Editing a minibinder against UPF0235 protein msl4154

The target is UPF0235 protein msl4154 from Mesorhizobium japonicum.

Target sequence: MSAPLRIRENGIDLFVRLTPKSSLDRLEGVETSADGRSHLKARVRAVPENGAANQALERLVAKTLGVPASSVSVVAGGTSRLKTVRIVGDPEALAQRVEALG

Starting binder: GSLEYEKFMIESAKEIFSKVDLFAENEGNEKKQKAIMKDIIKEMADMDEYELKVFKKMLKKDKEHKILFKKFLKFAKKNDPDGFILLMSLLQ

Predicted complex (target, then binder):
């Protein structure tokens, strides 16, 4: 039930559960786990080697939210399925765009 | 591959172990255990063959989690037979 994000002064942090090595690149909506935490589900084709899965996730998030790729970075969970993706920009506008995803 | 991919596979297995711990901690709360069971099944279904191999290797070396995972499997067989069948096919 909690939103899969945290508001920051200069943007948001998205909480993402990434499935790499998938058949497609797609943001799949919000899922809440048994512990009550919510994550935005994502799939990327990239294998988690040489930062490729993280880079693919950053590009996918940027494309889906309509923001510059340079404003999106994985800041936590580099070798984990559970990632924090930081997006720089207007926090309220970004949060509204994420809410529209579902 | 790389050291990054190896770390990813180990982290994936550790996430399952943490959920197995949570399952065990909720003994007596069937509703909560069923929710945790669904998470474990779903998360394991998303693991590739290399992640599953690492998971099995780590489980074999971890006596405590091996016991807890067996209890989880008995619960899953009773409460989600289709999910249990899926888990068995993944763990072959």
């Amino acid at each position: 039930m909690s939103a899969p994000l945290r508001i920051r002064e200069n943007g948001i942090d998205l909480f993402v559960r990434l499935t790499p090595k998938s058949s497609l690149d797609r943001l799949e909506g919000v899922e809440t786990s048994a512990d009550g935490r919510s994550h935005l589900k994502a799939r990327v084709r990239a294998v988690p080697e040489n930062g490729a899965a993280n880079q693919a996730l950053e590009r996918l998030v940027a494309k889906t939210l309509g923001v510059p790729a340079s404003s999106v970075s994985v800041v936590a969970g580099g070798t984990s399925r559970l990632k924090t993706v930081r997006i720089v920009g207007d926090p309220e506008a970004l949060a509204q765009r994420v809410e529209a995803l579902g | 591959g790389s050291l990054e991919y190896e770390k990813f596979m180990i982290e994936s297995a550790k996430e399952i172990f943490s959920k197995v711990d949570l399952f065990a901690e909720n003994e007596g709360n069937e509703k909560k255990q069923k929710a945790i069971m669904k998470d474990i099944i779903k998360e394991m279904a998303d693991m590739d063959e290399y992640e599953l191999k690492v998971f099995k290797k780590m489980l074999k070396k971890d006596k405590e989690h091996k016991i807890l995972f067996k209890k989880f499997l008995k619960f899953a067989k009773k409460n989600d037979p289709d999910g249990f069948i899926l888990l068995m096919s993944l763990l072959q």

All structures and outcomes here are predicted by computation rather than measured.

Problem 1. Binder E4 hydrogen-bonds to the backbone of target N50 and G51, binder S12 bonds to target R81, and binder A35 grazes target A34. How does E4Y/S12W/A35L fare?

Solution. The calculation strongly disfavors it and cannot place the binder reliably. Bulky rings probably disrupt the hydrogen bonds. The start remains the parent sequence, the best design so far.

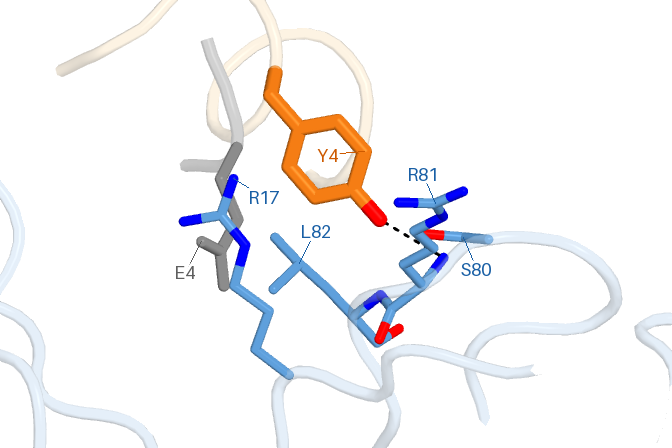
E4Y near target R17, S80, R81 and L82, with the old binder overlaid on the new pose (old side chain gray, new orange, target blue). Each close-up shows one of several predicted models, with close polar atoms joined by dashes; the text goes by what most predictions agree on, which may be fewer bonds.

Problem 2. Binder E4 also lies against target P48 and E49, binder I36 meets target A34, and binder D48 forms a salt bridge with target K21. What does E4H/I36R/D48Q do?

Solution. This variant is heavily disfavored and dropped. Its placement is also uncertain. Losing binder E4 is a shared suspect, though never tested alone.

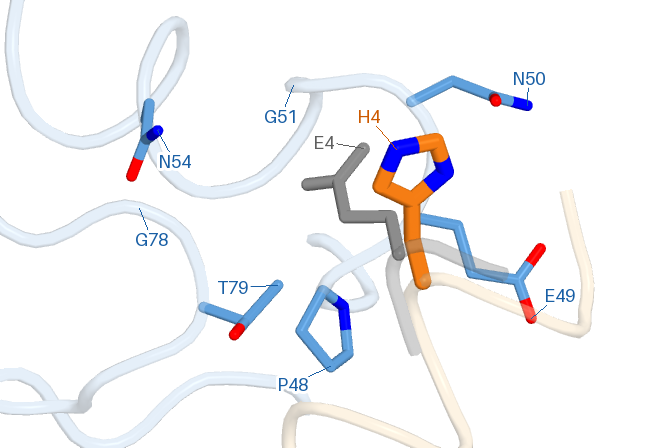
E4H with target P48, E49, N50 and G51.

Problem 3. Binder D39 contacts target S33 and A34, binder K42 pairs with target E31, and binder M58 has no lasting target partner. What about D39E/K42D/M58K?

Solution. The calculation is indifferent, so the parent sequence stays. Binder E39 keeps a hydrogen bond to the backbone of target A34, while binder D42 puts like charge near target E31, suggesting that salt bridge is dispensable.

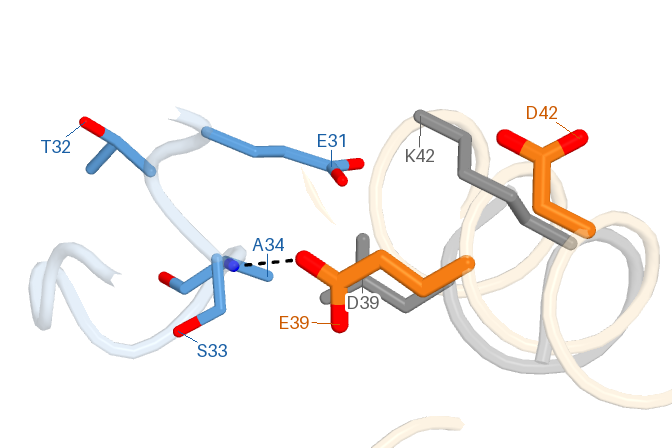
D39E/K42D with target E31, S33 and A34.

Problem 4. Binder M9, in the first helix, makes no regular target contact. Does M9A matter?

Solution. It is slightly favored and becomes the parent sequence. Alanine adds no contact, and binder D48 loses its salt bridge to target K21, so the contacts leave the gain unexplained.

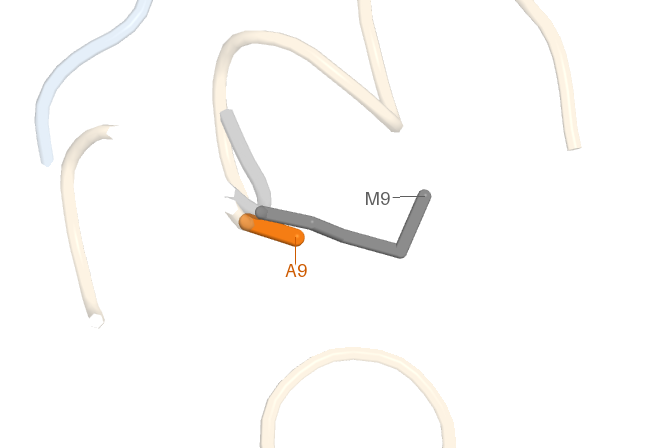
M9A, with no target residue close enough to draw.

Problem 5. Binder F8 nestles among target P20, P48, S80 and R81, while binder A35 and D39 face target A34. How does F8E/A35K/D39E compare?

Solution. Strongly disfavored, it is set aside. No dependable pose emerges. Since D39E is tolerated in variant 3, a charge in the aromatic ring's niche is a likelier cause, although A35K may contribute.

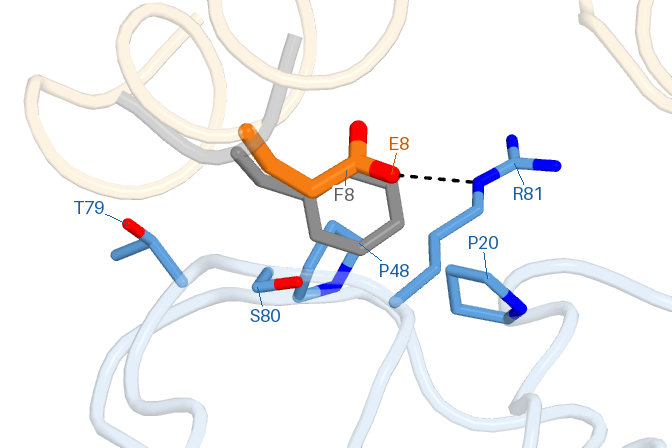
F8E with target P20, P48, S80 and R81.

Problem 6. Binder E4 now rests on target E49, binder I36 on target A34, and binder D39 bonds to that alanine's backbone. What follows from E4T/I36Y/D39L?

Solution. The calculation disfavors it by a wide margin, and the parent sequence stands. Binder Y36 keeps the contact with target A34, but binder T4 and L39 hardly reach their loops. Both acidic side chains may be useful anchors.

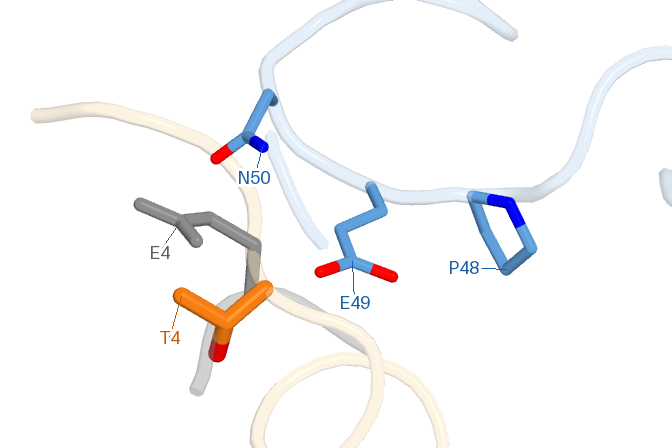
E4T with target P48, E49 and N50.

Problem 7. Binder E11 leans on target T79, binder K19 skims target S33, and binder E43 forms a salt bridge with target R17. How does E11N/K19F/E43L fare?

Solution. It is slightly favored, and all three edits carry forward. Binder N11 hydrogen-bonds to the backbone and side chain of target T79 and touches target S80. Binder F19, L22 and L43 lie against target S33, D35 and R17, respectively. The amide's bonds and added packing plausibly outweigh the lost salt bridge.

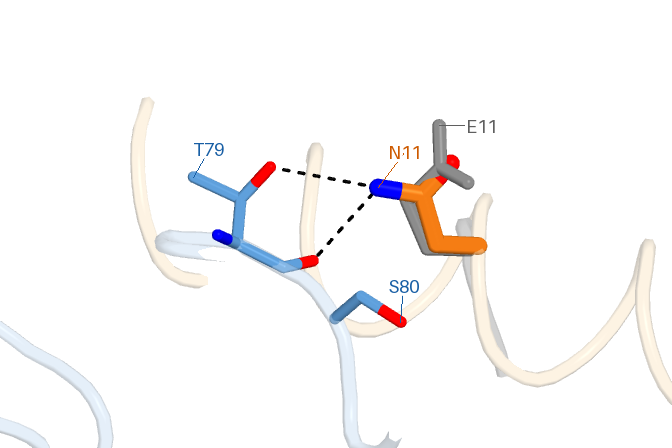
E11N with target T79 and S80.

Problem 8. Binder K7, F19 and D48 touch target T79, S33 and K21, respectively. What does K7Y/F19Y/D48Q do?

Solution. It is sharply disfavored and discarded. The tyrosines keep the old partners, and binder Q48 bonds to the backbone of target P20. However, binder S12, L22 and L43 lose contacts with target R81, D35 and R17, perhaps because the binder shifts.

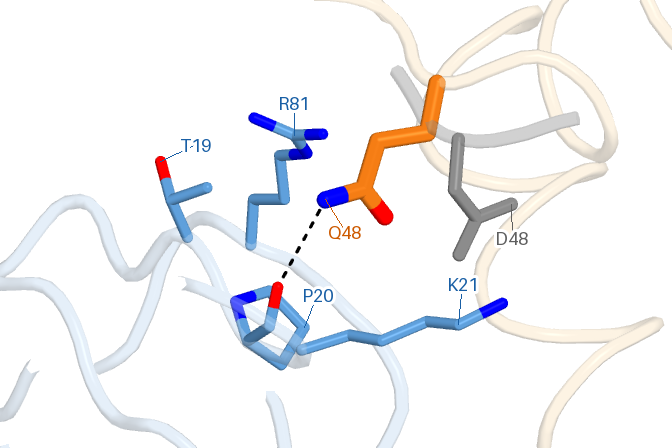
D48Q with target T19, P20, K21 and R81.

Problem 9. Binder K32 bonds to the backbone of target A34, binder D48 touches target K21, and binder I85 lacks a steady target partner. What about K32M/D48S/I85A?

Solution. The result is about level, leaving the parent sequence in place. Binder M32 and S48 only brush the old partners, so those contacts seem to matter little.

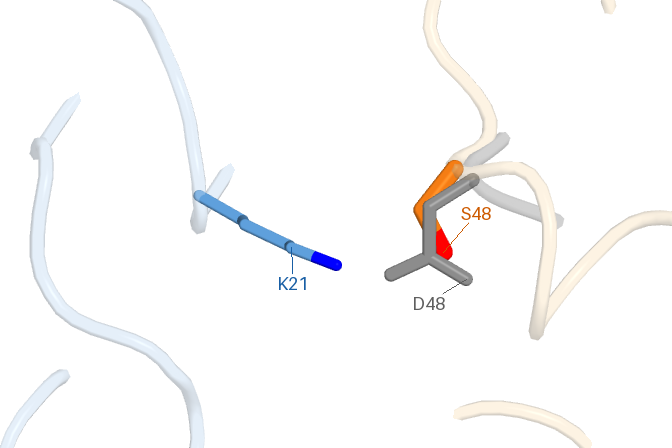
D48S with target K21.

Problem 10. Binder D48 sits in a loop against target K21. What is the effect of D48W?

Solution. The calculation has no real preference, and the edit is not kept. Tryptophan spreads over target P20, K21 and P48, but binder N11 and E15 slip off target S80 and L82, possibly cancelling any benefit.

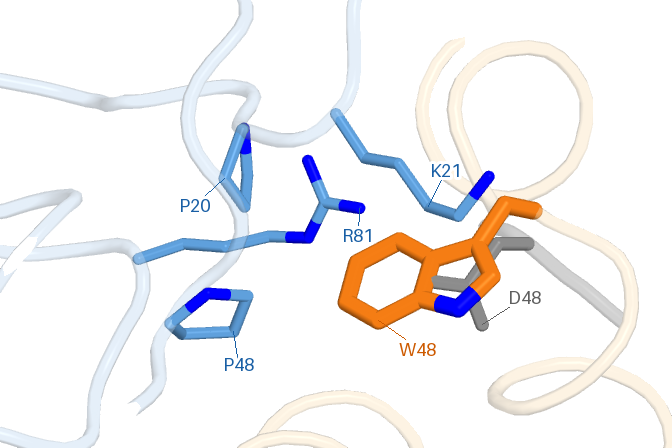
D48W with target P20, K21, P48 and R81.

Problem 11. Binder N11 bonds to target T79, binder E15 pairs with target R17, and binder L43 rests on that arginine. How does N11L/E15Q/L43E compare?

Solution. It is strongly disfavored and dropped. Binder L11 touches target S80 but loses asparagine's hydrogen bonds, and neutral Q15 loses the salt bridge. Binder E43 and D46 now pair with target R17, apparently without making up for the first helix's losses.

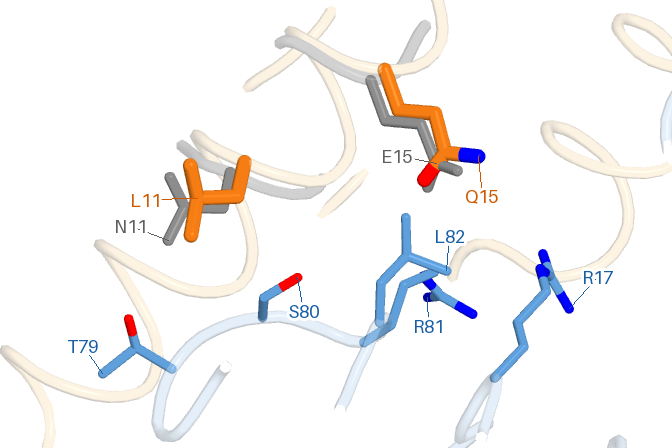
N11L/E15Q with target R17, T79, S80 and L82.

Problem 12. Binder E6, in the first helix, has no consistent target contact. Does E6Q matter?

Solution. It is neither favored nor disfavored, and the parent sequence stays. Glutamine is equally unengaged. Binder S12 loses its bond to target R81, suggesting that bond is not essential.

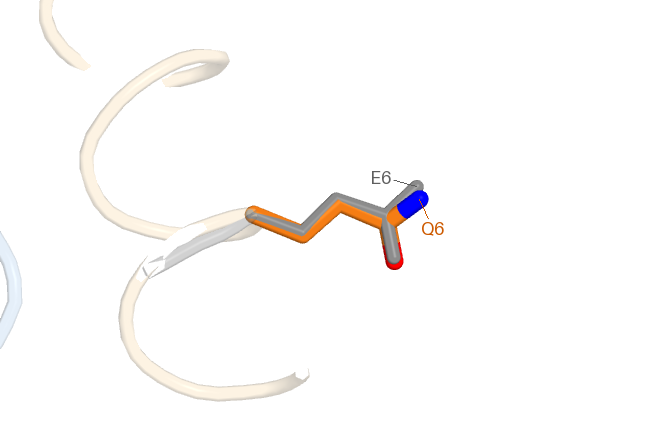
E6Q, with no target residue close enough to draw.

Problem 13. The backbone of binder G1 bonds to target N50, binder D48 touches target K21, and binder I67, in the fourth helix, has no lasting target contact. What does G1P/D48S/I67K do?

Solution. The calculation favors it, making it the parent sequence. Binder P1 and K67 have no steady target partners, and binder S48 merely grazes target K21. These contacts do not account for the gain.

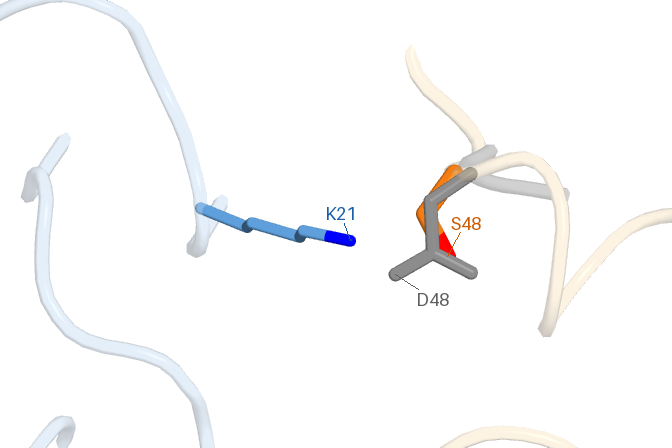
D48S with target K21.

Problem 14. Binder K7 meets target T79, binder I36 meets target A34, and binder A45 makes no regular target contact. How does K7L/I36V/A45G fare?

Solution. Slightly favored, it carries forward. Binder L7 and V36 keep the old partners, and G45 stays unengaged. Binder L22 and K32 pick up contacts with target A34, and binder K42 with target E31. The smaller valine may let the second helix settle closer, but no edit is isolated.

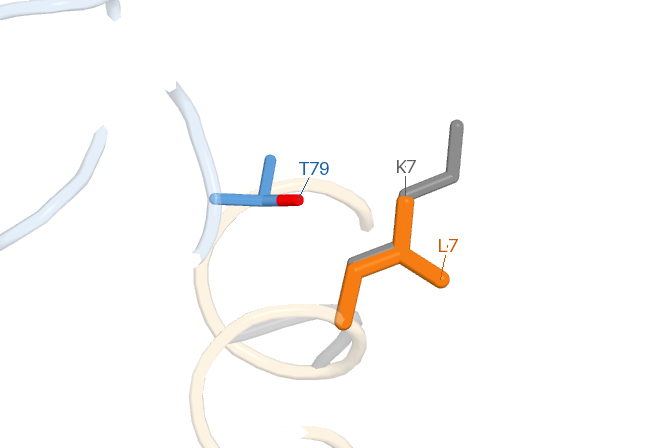
K7L with target T79.

Problem 15. Binder K63, in the fourth helix, lacks a steady target partner. What is the effect of K63P?

Solution. The calculation finds little difference, so the edit is left out. Proline can strain a helix, but here the interface contacts are unchanged.

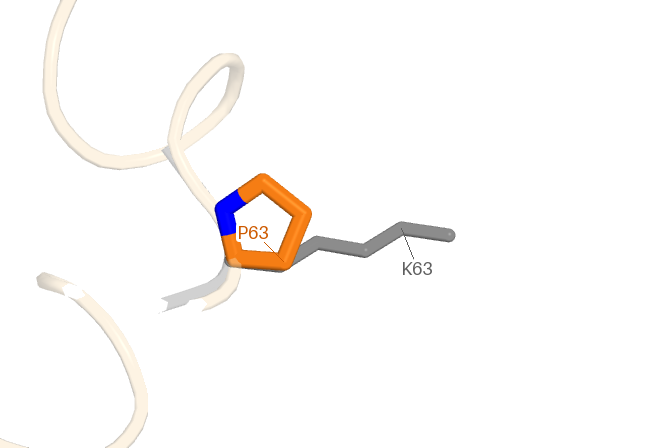
K63P, with no target residue close enough to draw.

Problem 16. Binder S2 touches target E49, binder L7 touches target T79, and binder D39 contacts target S33 and A34. What about S2K/L7Q/D39S?

Solution. It is heavily disfavored and not kept. Binder K2 and Q7 retain the old partners, and binder S39 still bonds to target A34. However, binder S39 and F19 no longer lie against target S33, and binder L22 leaves target A34 and D35. Looser packing on this patch is a likely cause.

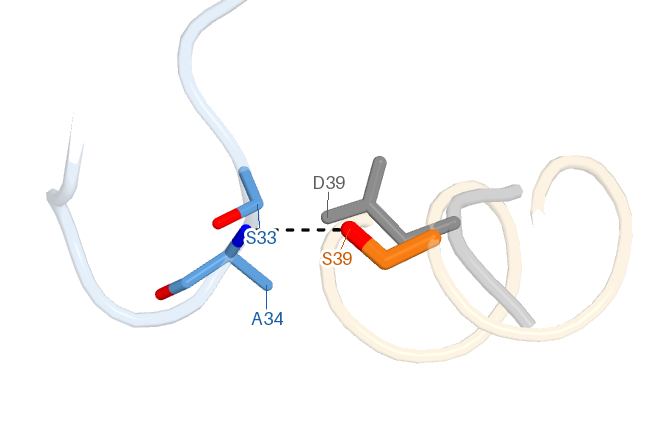
D39S with target S33 and A34.

The best design overall is variant 14, strongly favored over the start by the calculation and modelled with a confident interface. It carries G1P/K7L/M9A/E11N/K19F/I36V/E43L/A45G/D48S/I67K.

Final binder: PSLEYELFAINSAKEIFSFVDLFAENEGNEKKQKAVMKDIIKLMGDMSEYELKVFKKMLKKDKEHKKLFKKFLKFAKKNDPDGFILLMSLLQ

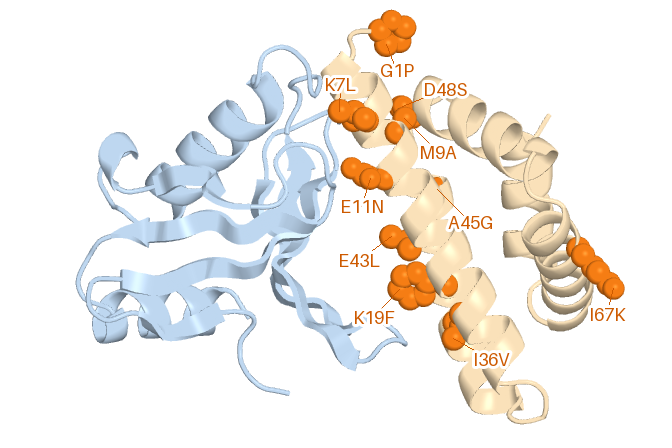
The final complex, with the target pale blue, the binder pale orange and side chains that differ from the start as orange spheres.

The predictions favor a first helix that combines aromatic packing with well-placed polar groups, though grouped edits leave individual roles inferred. Binder Y5 and F8 cover the area around target P48. Acidic binder E4 bonds to the backbone of target N50 and G51, the amide of binder N11 bonds to target T79, and acidic binder E15 pairs with target R17.

Around target S33 to D35, they favor hydrophobic binder F19, L22 and V36, with an acid at binder position 39. Binder D46 and E51 pair with target R43 and R81 but, like binder Y5, are never varied. Binder positions 32, 42 and 48 appear more tolerant. The calculation argues against variants that replace binder E4, put charge at binder F8, strip the polar contacts of binder N11 and E15, or remove the acid at binder position 39.